# Side-chain substitutions in a minibinder against a YdhG-like protein

The target is a YdhG-like domain-containing protein from Spirochaetota.

Target sequence: MKVEIQHYISQFPENIQQKLLRIREILYEEVPDADEAIKYQLPTIIWHGNLIHYGAFKNHIGIYPSPNVLEQLKEEIKEYTTSKGAIQFNNVKELPEDLIRKIVIMRKIEKTEEINKSKV

Starting binder sequence: QKMSEERRKKIRELEAEIKRYREAYLKTLIEFAEEEKEGGEEDKEERPFATGFLDELLEQIEFAIEQLKEAKRQ

Co-folded model of the target and the binder:
């Protein structure tokens, strides 16, 4: 784990740190060859550019795949607070790990399609 | 010394939280502006994210400010 990611995660209460680490673990399970960096003050998975961001606020954790991924999942995420390209997970509930995994899988497919379209 | 130690601790925590989120907001704006200057079309995907994340930061700042006002009023 990059030092800057460790520093970001360490600033939060232990229960939030565990959720951020679990999110990171799920993301790397699906994108094992990815790199990581802090972008826009958030932990970011790098795979052919910025793939997905994640981070914590006082009362929720945010995950930031893309507007298109969230639009495709709109029925599955209707109970969550969302904005354009952002989905929130309230800290008082358990992480929806299956949903998070689906989000990163769909984002990876989206990025792969972008790469393939750009090939001559 | 009129405030309880609990109330003073709460005020300091809220002030630190506001400072932290304002710092994140400004750094995000600067980073986004730098990428826009360099990147152009390739950053279209990041613009909607940056708007959503910036809105979340502002909501946290507003909430913390209201809590701070209430803590100081007591």
């Amino acid at each position: 784990m990059k030092v800057e990611i460790q520093h970001y995660i360490s600033q939060f209460p232990e229960n939030i740190q565990q959720k951020l680490l679990r999110i990171r673990e799920i993301l790397y399970e699906e994108v094992p060859d990815a790199d990581e960096a802090i972008k826009y003050q958030l932990p970011t998975i790098i795979w052919h550019g910025n793939l997905i961001h994640y981070g914590a606020f006082k009362n929720h954790i945010g995950i930031y795949p893309s507007p298109n991924v969230l639009e495709q999942l709109k029925e599955e995420i209707k109970e969550y607070t969302t904005s354009k390209g952002a989905i929130q997970f309230n800290n008082v509930k358990e992480l929806p790990e299956d949903l998070i995994r689906k989000i990163v899988i769909m984002r990876k497919i989206e990025k792969t399609e972008e790469i393939n379209k750009s090939k001559v | 010394q009129k405030m309880s130690e609990e109330r003073r601790k709460k005020i300091r925590e809220l002030e630190a939280e506001i400072k932290r989120y304002r710092e994140a907001y400004l750094k995000t704006l600067i980073e986004f502006a730098e990428e826009e200057k360099e990147g152009g079309e390739e950053d279209k995907e990041e613009r909607p994210f940056a708007t959503g994340f910036l809105d979340e930061l502002l909501e946290q700042i507003e909430f913390a400010i209201e809590q701070l006002k209430e803590a100081k009023r007591q």

All structures and binding changes described here are computational predictions, not experimental observations.

## L26A/E35G

Under L26A/E35G, predicted affinity for the target holds steady. Both positions lie in binder helix 1. Neither leucine nor alanine at 26 makes lasting contact with the target, while glycine at 35 gives up a hydrogen bond to target Y40, which therefore seems dispensable. The starting design remains the template, meaning the best design so far, on which each variant is built.

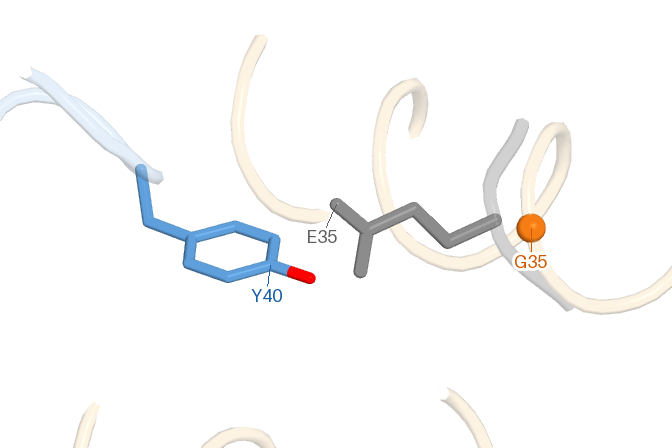
E35G beside target Y40, with the old side chain in gray, the new in orange and target residues in blue. These views use one predicted model apiece and draw its polar contacts as dashes; the discussion ignores those that don't recur across predictions.

## E17D/F53N

The E17D/F53N variant is predicted to bind less strongly than the template. Binder E17 forms a salt bridge with target K58, and F53, in helix 2, rests against target Y40, L42, F57 and Y64. The variant cannot be placed reliably. A small polar amide probably suits this largely aromatic patch poorly, though shortening the acid at 17 may also matter.

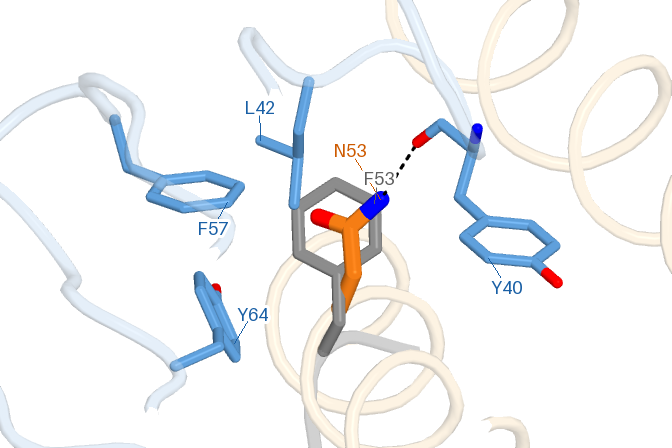
F53N among target Y40, L42, F57 and Y64.

## E46D

If E46D is made, binding is expected to be comparable. In helix 2, glutamate hydrogen-bonds to target H53; the shorter aspartate bonds to target N50 instead and lies against it and Y40. One polar partner appears to substitute for another. The template keeps E46.

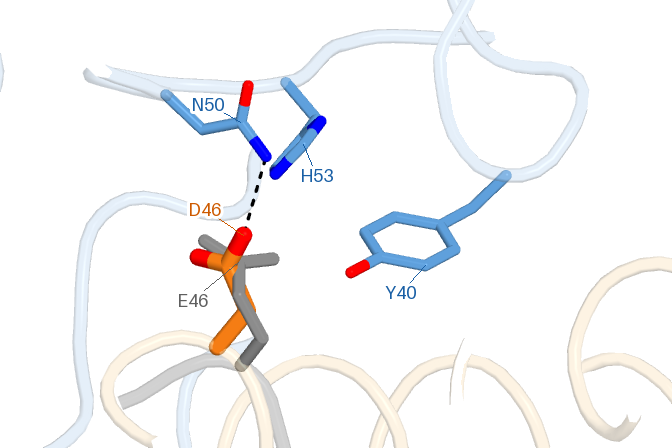
E46D with target Y40, N50 and H53.

## E35A/Q60M

Under E35A/Q60M, computed affinity goes up. Alanine at 35 loses the hydrogen bond to target Y40 and only grazes it. In helix 2, methionine takes over glutamine's contact with target F57, and its nonpolar chain may suit the ring better, although neither substitution is tested alone. Binder E56 gains a hydrogen bond to target S83, while E56 and L57 ease away from target F57. This variant becomes the template.

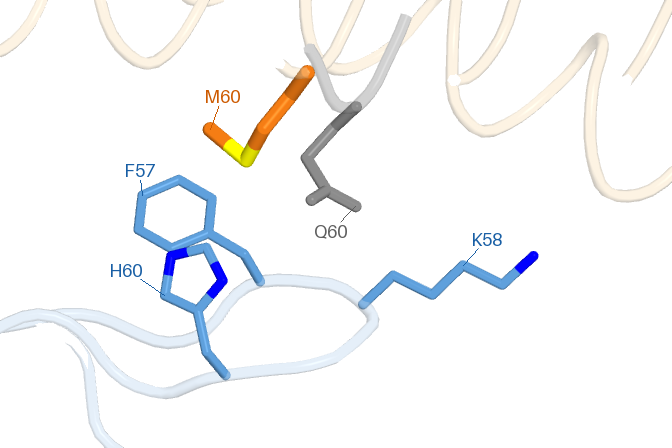
Q60M near target F57, K58 and H60.

## E56D

Assessed for binding, the E56D variant is predicted to match the template. E56, in helix 2, hydrogen-bonds to target Y64 and S83. Aspartate keeps the Y64 bond, trades S83 for Q88 and touches target F57. The binder shifts, gaining a backbone hydrogen bond from G52 to target K84 but losing the salt bridge from E45 to target K111, among other exchanges that seem to balance. E56 stays.

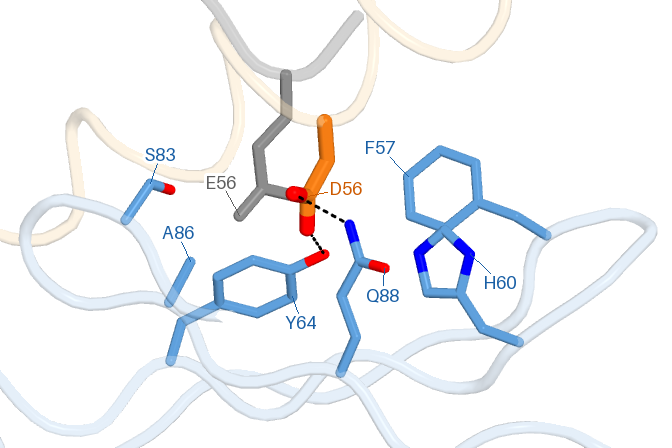
E56D with target F57, Y64, S83 and Q88.

## E56T

With E56T, binding is expected to be poorer. Threonine touches target F57 but makes neither of glutamate's hydrogen bonds, to target Y64 and S83. Since aspartate is tolerated without the S83 bond, the likelier requirement is a carboxylate that reaches Y64.

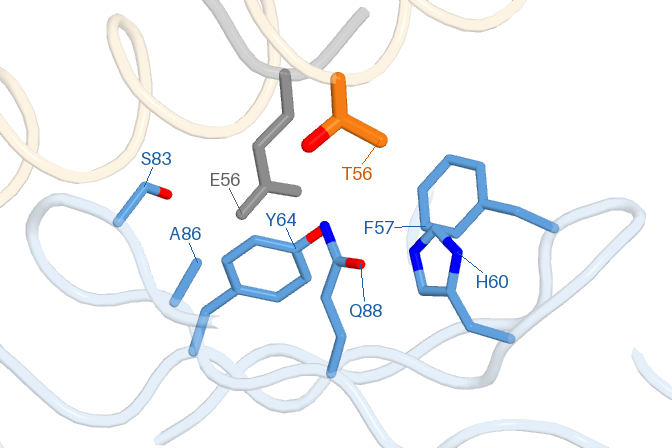
E56T with target F57, Y64 and S83.

## M60F

Under M60F, modelled affinity goes down. M60 lies against target F57, but with phenylalanine the binder finds no dependable placement. Glutamine and methionine are both flexible and unbranched, so a rigid ring may fit badly here, even beside an aromatic partner.

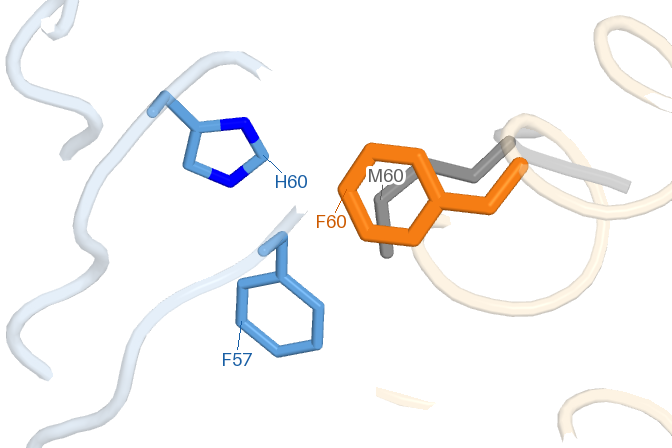
M60F beside target F57 and H60.

## E31K/L57F

The E31K/L57F variant is computed to bind more weakly than the template. E31, in helix 1, contacts target K39 and Y40 and hydrogen-bonds to the Y40 backbone; binder L57, in helix 2, only brushes target F57. The variant's arrangement is uncertain. Lysine cannot accept a hydrogen bond and would bring positive charge near target K39, but added bulk at binder position 57 could also contribute.

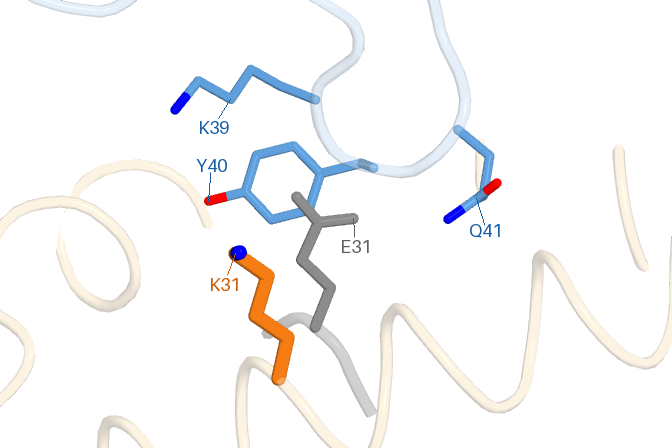
E31K near target K39, Y40 and Q41.

## E42T/E56G

If E42T/E56G is made, binding is expected to be much poorer. Binder E42, in a loop, skims target G49 and N50, whereas E56 bonds to target Y64 and S83. No reliable complex emerges. Glycine removes the carboxylate and tends to destabilize helices, a plausible cause, though the share of E42T is unknown.

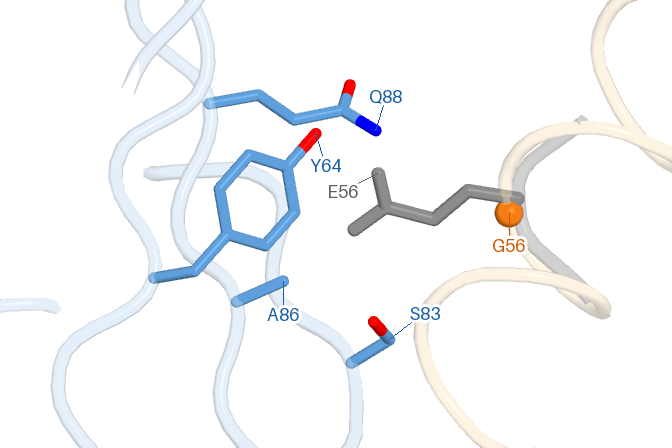
E56G, laid onto the template's pose, with target Y64, S83, A86 and Q88.

## F32I/F49Y

Under F32I/F49Y, predicted affinity falls. In helix 1, isoleucine at 32 meets target Y40 more fully than phenylalanine does. In helix 2, F49 nestles among target Y40, L42, H53 and Y64. Tyrosine keeps H53 but moves toward target P65, S66 and P67, hydrogen-bonding to R107. Its hydroxyl may be drawing the ring out of a better, nonpolar seat, though the substitutions are not separated.

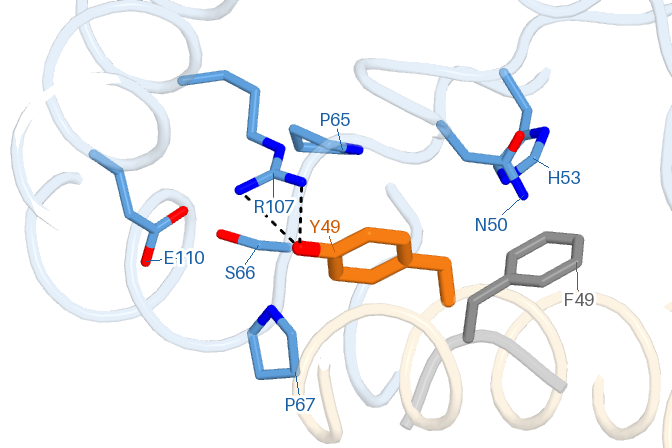
F49Y with target H53, P65, S66, P67 and R107.

## E17R/K27E

The E17R/K27E variant is predicted to bind far less strongly than the template. Both substitutions reverse charges on helix 1, where E17 pairs with target K58 and K27 leans on target Q41. Arginine might repel that target lysine, but without a trustworthy structure neither reversal can be singled out.

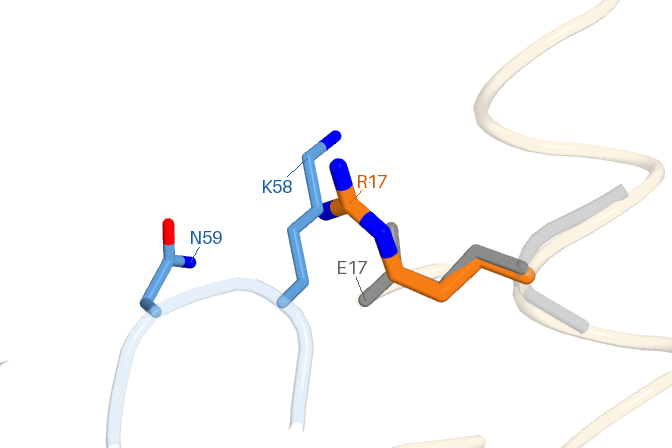
E17R, superimposed on the template's pose, near target K58 and N59.

## A24L/L58K

If A24L/L58K is made, binding is expected to be better. In helix 1, leucine at 24 reaches target Q41, where alanine has no lasting contact. Binder position 58, in helix 2, stays clear of the target with either residue, and binder E46 gains a hydrogen bond to target N50. The added packing is a reasonable explanation, though an indirect effect of L58K is possible. Both substitutions enter the template.

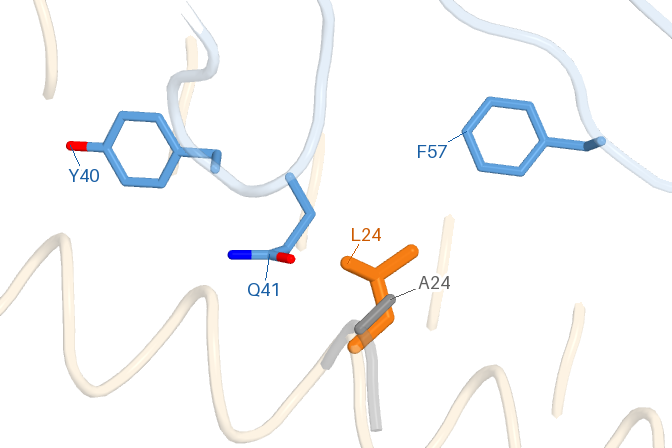
A24L with target Y40, Q41 and F57.

## E45Q/F49Y

Under E45Q/F49Y, computed affinity drops sharply. E45, in helix 2, forms a salt bridge with target K111, despite lying near the like-charged target E114; glutamine hardly touches the target. Tyrosine at 49 again leaves target Y40, L42 and Y64, and now H53 too, bonding to R107 and E114 instead. These new bonds apparently do not repay the lost packing and charge pairing.

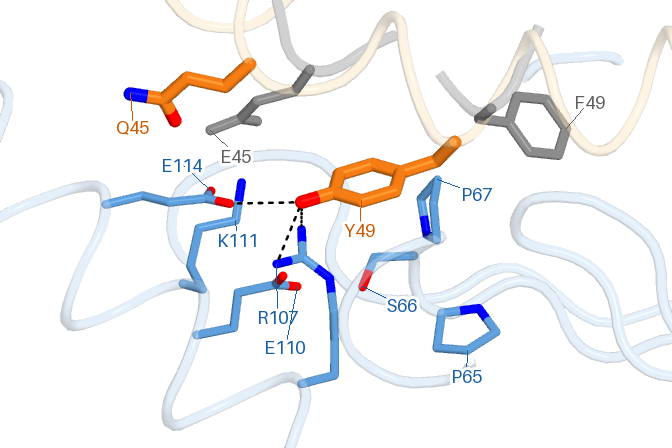
E45Q/F49Y with target P67, R107, K111 and E114.

## Y21F/E31F

The Y21F/E31F variant binds far more weakly than the template in the prediction. Y21, in helix 1, rests on target F57 and hydrogen-bonds to the backbone of target K58, while E31 bonds to that of target Y40. The variant has no well-defined position. Phenylalanine's side chain can make neither bond, suggesting that at least one helps locate the helix.

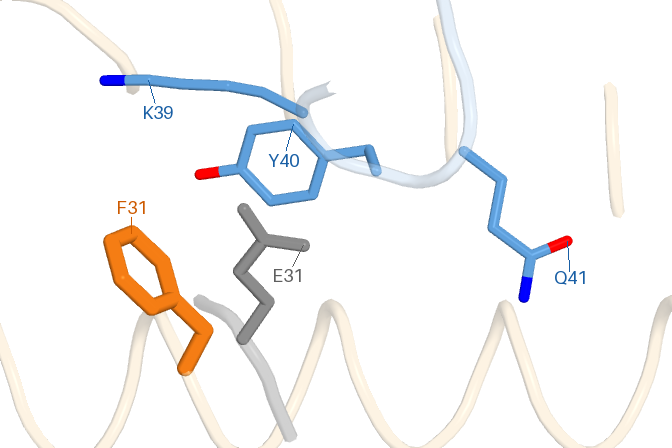
E31F beside target K39, Y40 and Q41.

## K27Y/F49Y

With K27Y/F49Y, binding is expected to be much poorer. The substitutions replace K27, against target Q41, and F49, against target Y40, L42, H53 and Y64. The new contacts cannot be read with confidence. Every variant carrying F49Y fares worse, which casts suspicion on the hydroxyl, but each carries another substitution too.

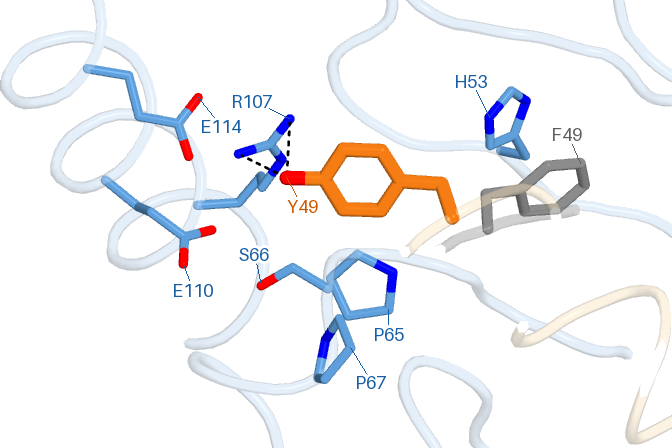
F49Y near target H53, P67, R107 and E114.

## P48E

Under P48E, predicted affinity rises markedly. Proline, early in helix 2, sits against target P67, which glutamate scarcely touches. Elsewhere, binder F32 and A50 close onto target Y40, E17 keeps contact with target K58 without the salt bridge, and E46 loses its bond to target N50. The contact at 48 does not explain the gain; replacing proline may let the helix settle better around Y40. P48E joins the template.

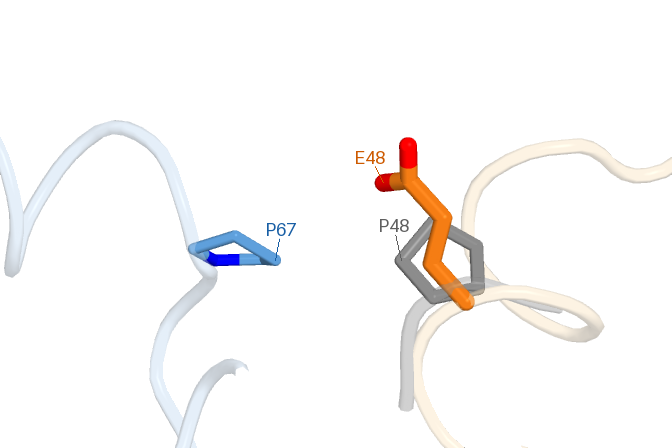
P48E beside target P67.

## E31L/E56Y

The E31L/E56Y variant is computed to bind far less strongly than the template. Leucine at 31 still touches target Y40 but cannot bond to its backbone. Tyrosine at 56 contacts target F57, H60 and Q88, exchanging hydrogen bonds to Y64, S83 and Q88 for a bond to H60. Binder Y21 also loses its bond to the target backbone. Packing seems a poor replacement for one or both carboxylates.

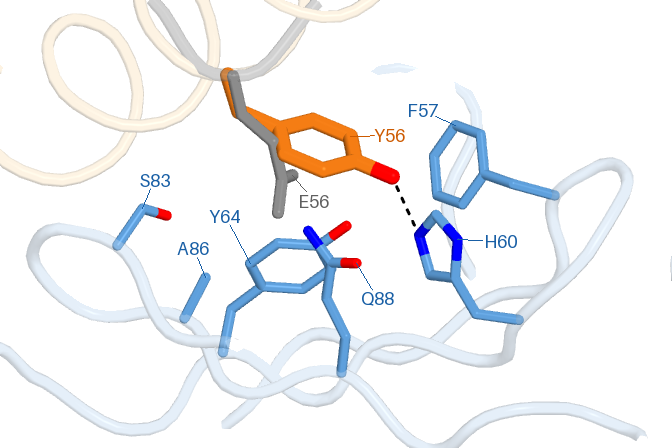
E56Y with target F57, H60, Y64, S83 and Q88.

## The final design: A24L/E35A/P48E/L58K/Q60M

The best design carries these five substitutions and is predicted to bind far better than the start, with a confidently modelled interface.

Final binder sequence: QKMSEERRKKIRELEAEIKRYRELYLKTLIEFAEAEKEGGEEDKEEREFATGFLDELKEMIEFAIEQLKEAKRQ

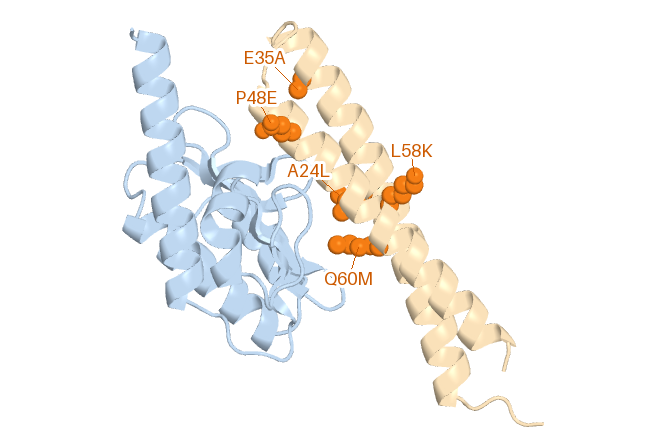
The final complex, with the target pale blue, the binder pale orange and side chains that differ from the start as orange spheres.

## What this target wants from a binder

The predictions favor a nonpolar center, with binder F49 and F53 together covering target Y40, L42, H53, F57 and Y64. Binder T28, F32, E46 and A50 surround target Y40. Flexible M60 against target F57 and L24 against target Q41 both belong to improved variants, though neither is tested alone. The clearest single gain comes from glutamate in place of proline at 48.

Among polar contacts, they favor glutamate or aspartate at 56 bonding to target Y64. Paired substitutions also support keeping E31 and Y21 bonded to the target backbone, E45 near target R107 and K111, and K27 beside target Q41. Position 35 tolerates small residues, and 46 accepts a shorter acid.

The predictions disfavor threonine at 56 and phenylalanine at 60. With less certain attribution, they also argue against tyrosine at 49, asparagine at 53, other losses of the carboxylates at 31 and 56, and charge reversals at 17 and 27.